# Mutating a nanobody against a TusA family sulfurtransferase

The surface this nanobody covers combines a largely hydrophobic helix face, the edge of the N-terminal strand and the loop between them. It belongs to a TusA family sulfurtransferase from Ursidibacter.

Target sequence: MDYQLDLTAYSCPLPLLITKRAIQQLNKGDCLLLKVSPYIIFSDFELLCQQQGDLSITQKANNKYEWLINKN

Starting nanobody: QVQLQESGGGLVQAGSSLRLACAATGSTSGIDVMGWYRQAPGKQRGMVAIIDSGGNPHYADSVKGRFTISRDNAKNTVYLQMNSLKPEDTATYYCHALTMRLRGRRFPARQYWGQGTQVTVSS

Predicted complex (target, then binder):
């Protein structure tokens, strides 16, 4: 399933906490599109994904404020 | 829908302590974050302290070491222990809750606010 999560309305630390909750609801093969504000740090989300061990995160080509999380 | 009810505000002298409480009622399953924001006259509402369902707190720099947030998930209640109060802590304190659940292909988050409780710290 492909899902979307718009984080642009929230201030630190809510974007990371909301994302943590959302990735707990993903099943294998799911994809989550994040829409992020410029102040949000990609490496914080990389770390979050690494801590779960079966997630990958990439920034979309041609839109660095849209990030894809895949549950492997 | 989630309803939030604050209690514990008041007028105190600088250096004193207060403990705020906020009880959530209604559709409280799925409350992911609870906490406190404050707004002084002429200022924007700002985060004071929030706590996730796992008990991990986050504080504004101006209150670290003086304020402690805690959460009782069984009662859906959040507390703010405010020690060493200063006149600049004077504000209306608003309880905040955030819920998140999957809806179709989106993860909408909803924010809920209490009515506010006044904290006034005199010198």

Numbering runs sequentially along each chain and follows no antibody scheme. All structures and binding effects here are computed, so however reasonable they look, none has been measured. Each mutant is built on, and compared with, the best design so far, called the incumbent.

## 1. F107W

The predicted outcome of F107W for target engagement is essentially no change. Binder F107, in CDR3, lies against target Y3, A22, Q25, L26 and L32 and forms a backbone hydrogen bond with Q4. Tryptophan keeps all of this, so the site seems to accept a larger ring without rewarding it. F107 stays.

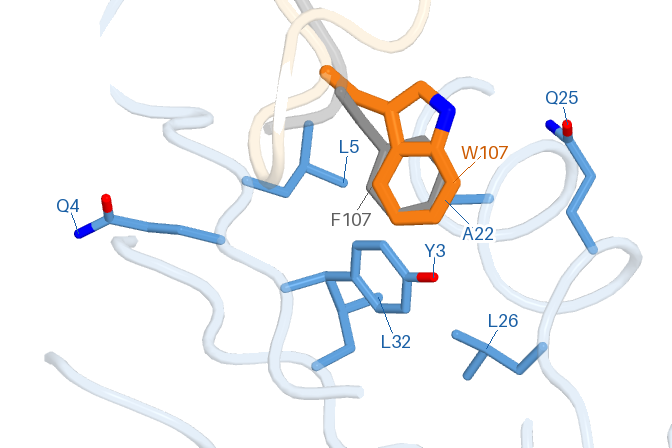
F107W near target Y3, A22, Q25 and L32, with the old side chain gray, the new one orange and target residues blue. Dashes in these pictures mark polar contacts in a single prediction; the discussion ignores those that don't recur across predictions.

## 2. H58I/R106T

H58I/R106T leaves the modelled hold on the target about as it was. In CDR2, isoleucine covers target P13 and L17 just as histidine does, while CDR3 position 106 only grazes target Q4 as either residue. Neither mutation adds anything new, and neither is kept.

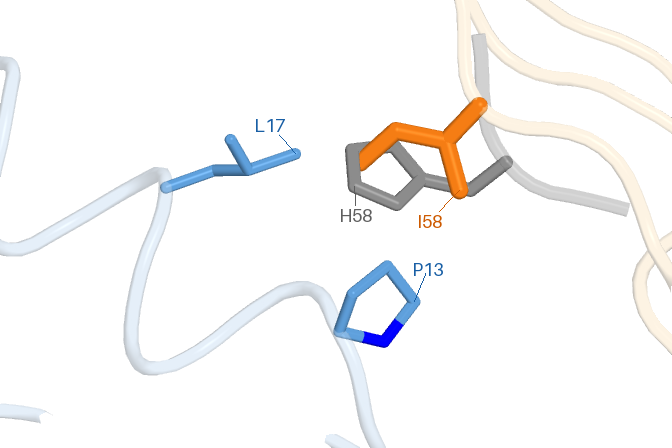
H58I beside target P13 and L17.

## 3. N56T/R106K

The N56T/R106K mutant is predicted to bind about as tightly as the incumbent. CDR2 position 56 merely brushes target K20 before and after, and the same goes for 106 and target Q4. Conservative changes at such marginal contacts probably have little to act on. The incumbent stands.

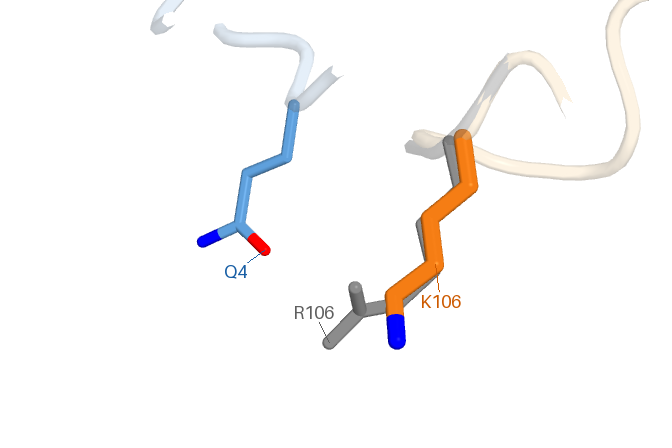
R106K beside target Q4.

## 4. M100R/A109F/Q111R

Swap in M100R/A109F/Q111R and the nanobody ends up a weaker predicted binder. In the incumbent's CDR3, M100 rests on target I18, R21 and A22, while A109 and Q111 meet target Y10. The mutant has no reliable pose to inspect. Added positive charge near R21 or crowding at Y10 could be responsible, and the set is dropped.

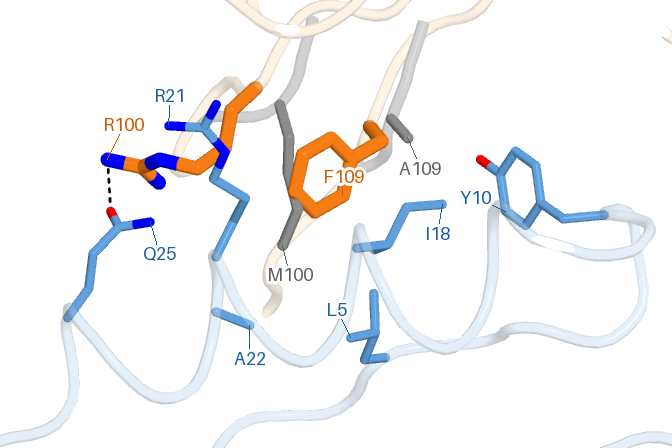
M100R and A109F with target Y10, I18, R21 and A22.

## 5. L102N/A109N

For L102N/A109N, the computed result is no real change in binding. CDR3 residue 102 largely gives up its contact with target Y3. Position 109 keeps its backbone hydrogen bond to target Y10 but stops leaning on it. Framework M47 gains target P13 while other contacts lapse, and the contacts do not explain why the losses cost so little. Neither mutation is retained.

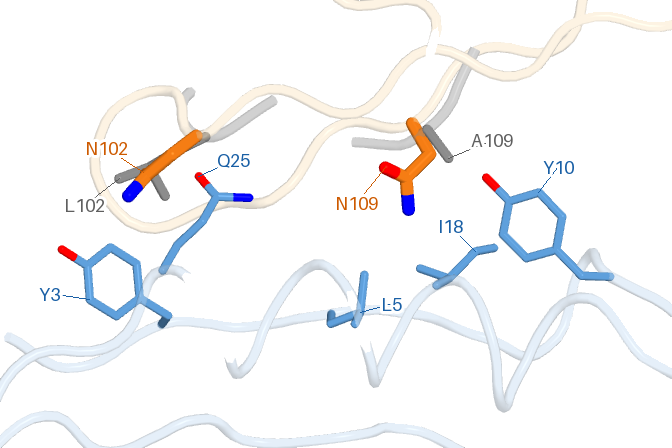
A109N and L102N near target Y3, Y10 and Q25.

## 6. L98I/A109I

With L98I/A109I, the predicted grip stays roughly level with the incumbent's. CDR3 residue 98 trades target Y10 and I18 for L14. Binder I109 reaches target L5, Y10 and I18 but loses the backbone hydrogen bond, and binder R101 approaches the like-charged target R21. Gains and losses may cancel, and the incumbent remains.

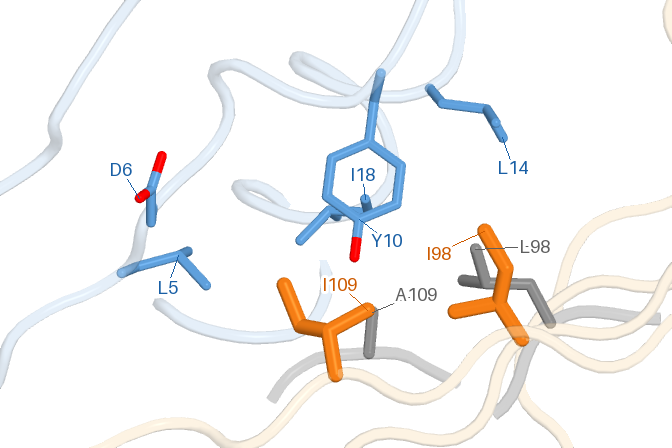
A109I and L98I among target L5, Y10, L14 and I18.

## 7. L98P/R105L

L98P/R105L is expected to bind less tightly than the incumbent. Binder L98 normally contacts target Y10 and I18, while R105 in CDR3 touches target M1 and hydrogen bonds to the backbone of D2 and Q4. The mutant cannot be placed with confidence. Proline might distort the base of CDR3, though losing the arginine could also contribute. Both mutations are discarded.

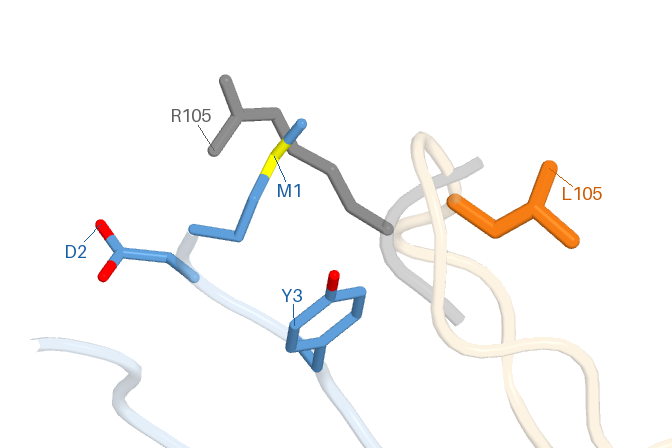
R105L beside target M1, D2 and Y3.

## 8. D32Y/M100F

D32Y/M100F makes the nanobody a stronger predicted binder. In CDR1, D32 gives up a salt bridge with target R21, but tyrosine lies against both R21 and L17 and hydrogen bonds to the L17 backbone. Binder F100 keeps methionine's partners, target I18, R21 and A22. Broad aromatic faces plausibly suit this helix, although the credit cannot be divided. This becomes the incumbent.

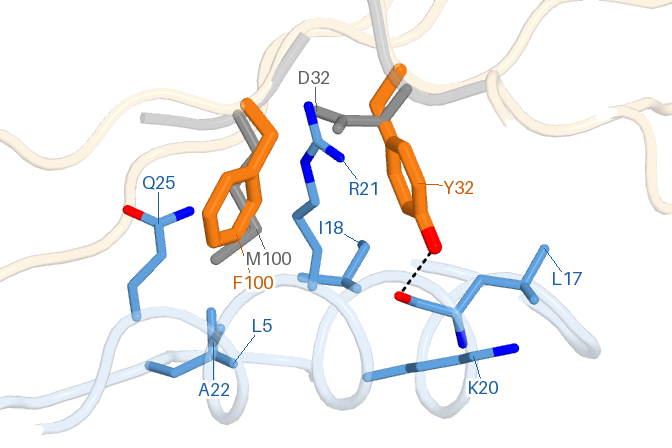
M100F and D32Y against target L17, I18, R21 and A22.

## 9. V33P/A109G

The predicted effect of V33P/A109G is a large loss of binding. Valine in CDR1 sits at the edge of target L14 and L17, and binder A109 lies against target Y10. No dependable pose emerges. Proline restricts the backbone and glycine loosens it, so either could disturb its loop. Neither is kept.

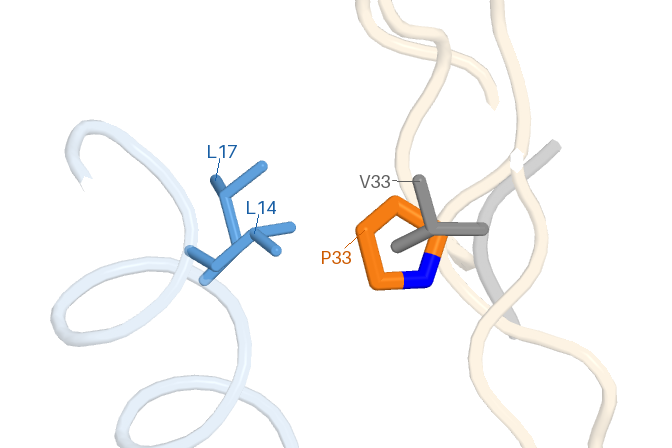
V33P near target L14 and L17.

## 10. V33Y/L102I

V33Y/L102I leaves the computed hold on the target much looser. The mutations replace a valine next to target L14 and L17 and a leucine touching target Y3, and the resulting pose is uncertain. Since 102 tolerates asparagine in mutant 5, an oversized tyrosine at 33 is the likelier cause. The pair is set aside.

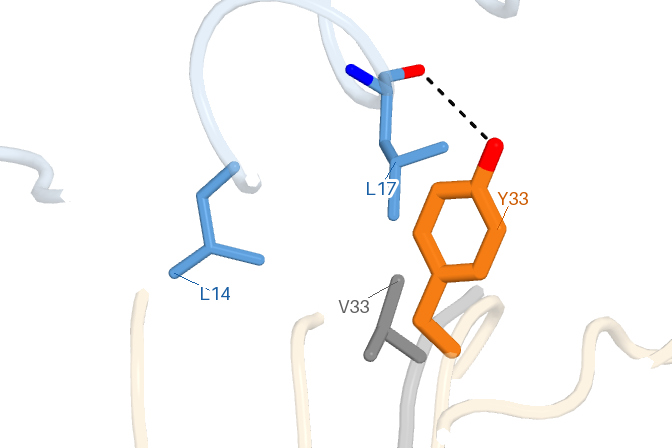
V33Y near target L14 and L17.

## 11. A109T

On its own, A109T is predicted to bind more tightly than the incumbent. Alanine hydrogen bonds to target Y10 through its backbone; threonine offers a side-chain hydrogen bond while still nestling against Y10. A small residue with both a hydroxyl and a methyl seems well matched to that tyrosine. A109T is carried forward.

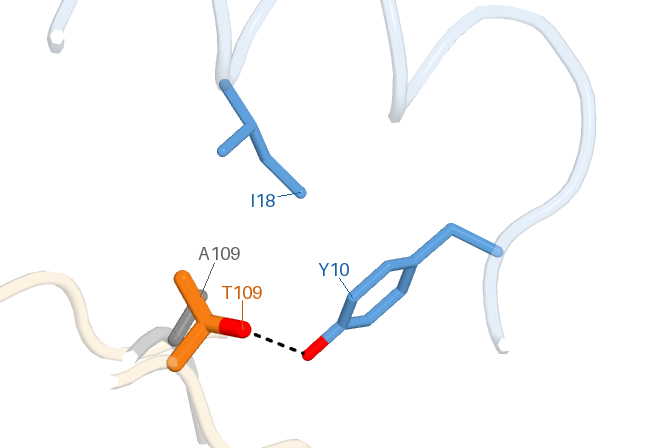
A109T beside target Y10 and I18.

## 12. F100E/F107W

Introduce F100E/F107W and the result is a far weaker predicted binder. Glutamate at 100 still touches target I18 and R21, but loses A22 and forms no salt bridge. Binder W107 keeps phenylalanine's contacts and adds target L26 and a backbone hydrogen bond with Q4. Tryptophan is neutral in mutant 1, which points toward the cost of placing a charge against a hydrophobic surface at 100. Neither is adopted.

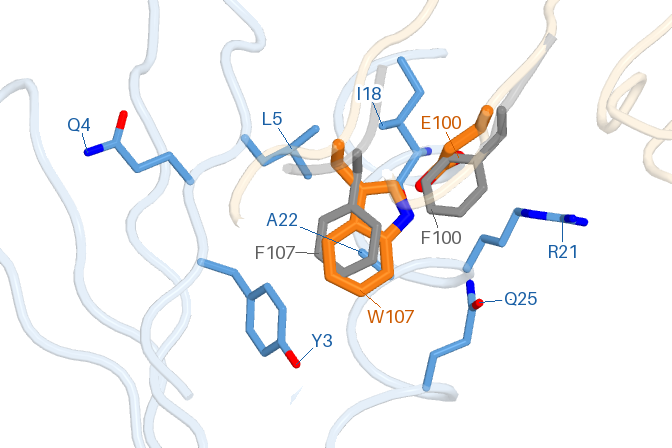
F107W and F100E near target Y3, I18, R21 and A22.

## 13. Y32D/F100M

For Y32D/F100M, the modelled outcome is a steep drop in binding. This undoes mutant 8 with T109 in place. Binder D32 regains its salt bridge with target R21 but loses both contact and hydrogen bond with L17, and M100 no longer reaches target I18. The salt bridge apparently cannot make up for the aromatic pair, which stays.

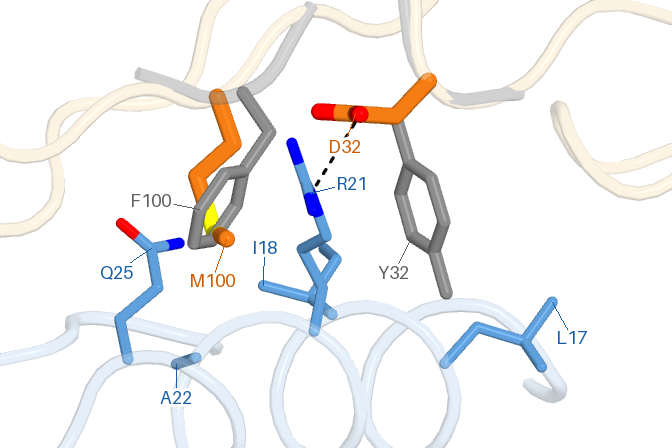
F100M and Y32D against target L17, I18, R21 and A22.

## 14. Y32W/F100K

Y32W/F100K greatly loosens the predicted hold, and yields no trustworthy pose. Tryptophan lacks the hydroxyl that lets tyrosine reach the backbone of target L17, and lysine would put positive charge beside target R21 and hydrophobic I18. Either might do the damage, and the incumbent is unchanged.

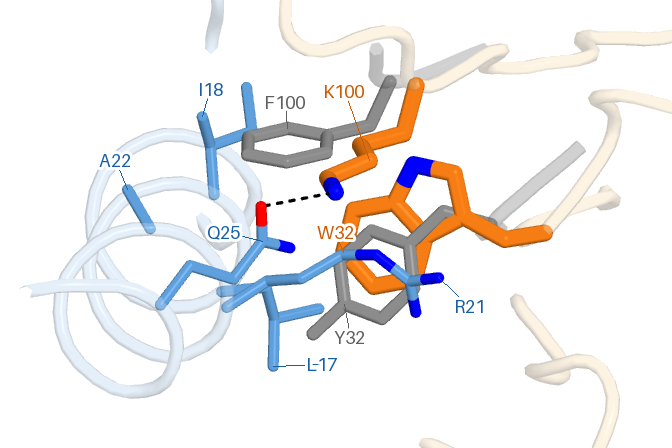
Y32W and F100K near target L17, I18 and R21.

## 15. V33I/S53D

The V33I/S53D mutant is expected to bind more tightly than the incumbent. Isoleucine extends binder residue 33 from target L14 to L17 as well. In CDR2, S53 hardly reaches target R21, whereas aspartate forms a salt bridge with it, supplying the charge pairing without sacrificing Y32. Either or both may help, and both join the incumbent.

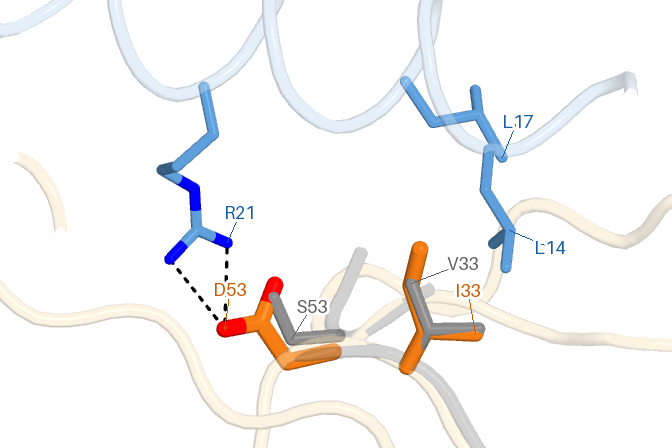
V33I and S53D with target L14, L17 and R21.

## 16. R105S/P108L/R110S

With R105S/P108L/R110S, the nanobody comes out a stronger predicted binder. Residue 105 shifts from target D2 to Y3 and keeps its backbone hydrogen bond with Q4. Position 108 has no lasting target contact, and 110 only skims target Y10, before or after. Binder R106 now meets target Q4 and binder T109 meets I18, suggesting that CDR3 settles differently. No single mutation can be credited, and all are kept.

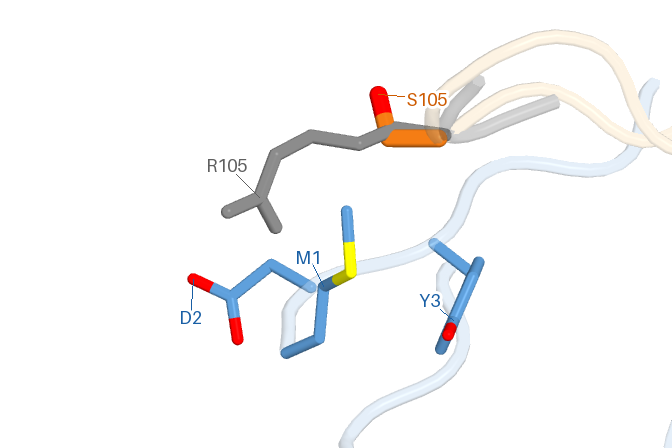
R105S beside target M1, D2 and Y3.

## 17. L102N/R106G

L102N/R106G brings a predicted loss of target engagement. Binder N102 exchanges contact with target Y3 for a hydrogen bond to Q25. Glycine removes the hydrogen bond and contact that R106 now makes with target Q4, and the backbone bonds from binder S105 and F107 to Q4 vanish too. Added flexibility may unsettle the strand pairing, which would fit the earlier tolerance of threonine and lysine at 106. The incumbent stays.

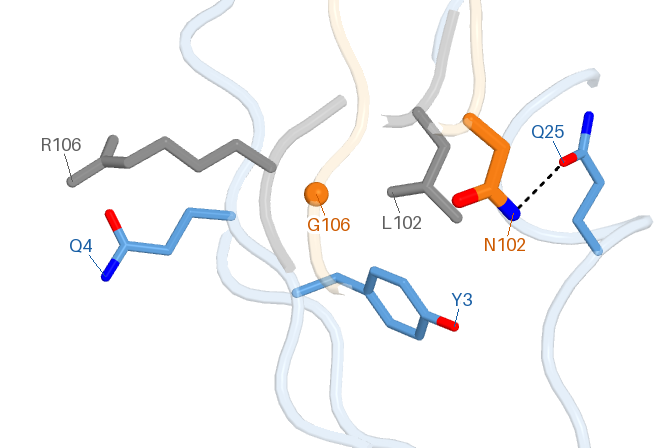
L102N and R106G near target Y3, Q4 and Q25.

## 18. Y32R/I33E

Y32R/I33E leaves the modelled grip far looser than the incumbent's. Binder R32 loses target L17 and sits against R21, a like charge. Binder E33 keeps target L17 but loses L14, placing an acid on a hydrophobic patch. Repulsion and poor burial probably both count, and the pair is dropped.

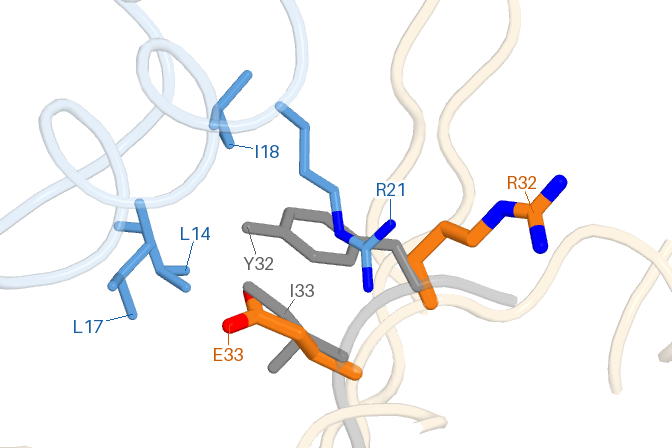
Y32R and I33E against target L14, L17 and R21.

## 19. H58L/F107V

H58L/F107V is predicted to bind less tightly than the incumbent. Binder residue 58 moves from target L17 to P13. Valine at 107 keeps target Y3, L5 and the Q4 backbone bond but falls short of A22, Q25 and L32, and binder R106 lets go of Q4. Since 58 accepts isoleucine in mutant 2, an underfilled site at 107 is the more likely cause. Neither mutation is kept.

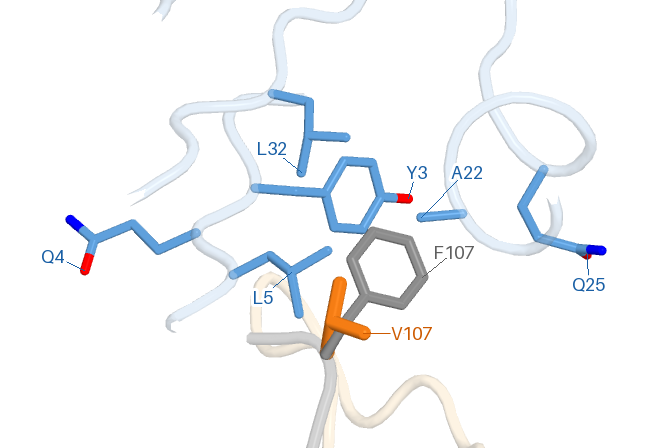
F107V among target Y3, L5, A22, Q25 and L32.

## What this target wants

The best design overall is mutant 16, carrying D32Y/V33I/S53D/M100F/R105S/P108L/A109T/R110S. It has a confidently modelled interface and is predicted to bind far better than the starting nanobody.

Final nanobody: QVQLQESGGGLVQAGSSLRLACAATGSTSGIYIMGWYRQAPGKQRGMVAIIDDGGNPHYADSVKGRFTISRDNAKNTVYLQMNSLKPEDTATYYCHALTFRLRGSRFLTSQYWGQGTQVTVSS

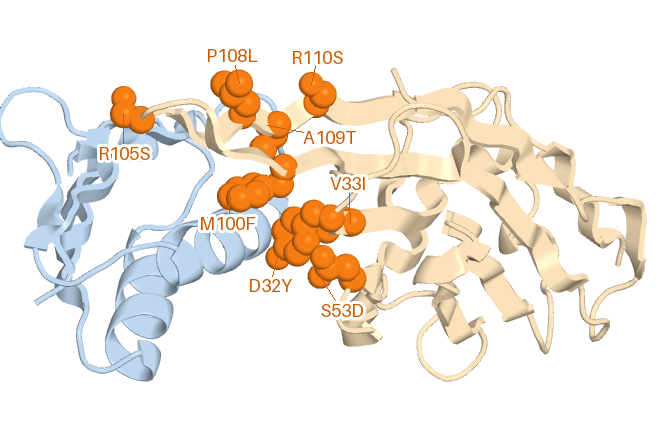
The whole final complex, with the target pale blue, the binder pale orange and side chains that differ from the start as orange spheres.

On the target helix, the predictions favor aromatic and aliphatic cover: binder Y32 and F100 over L17, I18, R21 and A22, with I33 and L98 around L14. Target R21 is best given its acidic partner from binder position 53, leaving 32 free for tyrosine. Binder M47 and I50 cover target P13.

Along the target strand, they favor a large aromatic at binder 107 and backbone hydrogen bonds from 105 and 107 to Q4, with R106 alongside. Target Y10 suits a small hydroxyl-bearing residue, threonine, at binder 109.

Although these mutations are tested only in combination, the predictions argue against charge at binder 33 or 100, arginine at 32, a bulky ring at 33, a small side chain at 107, proline at 33 or 98, and glycine at 106 or 109.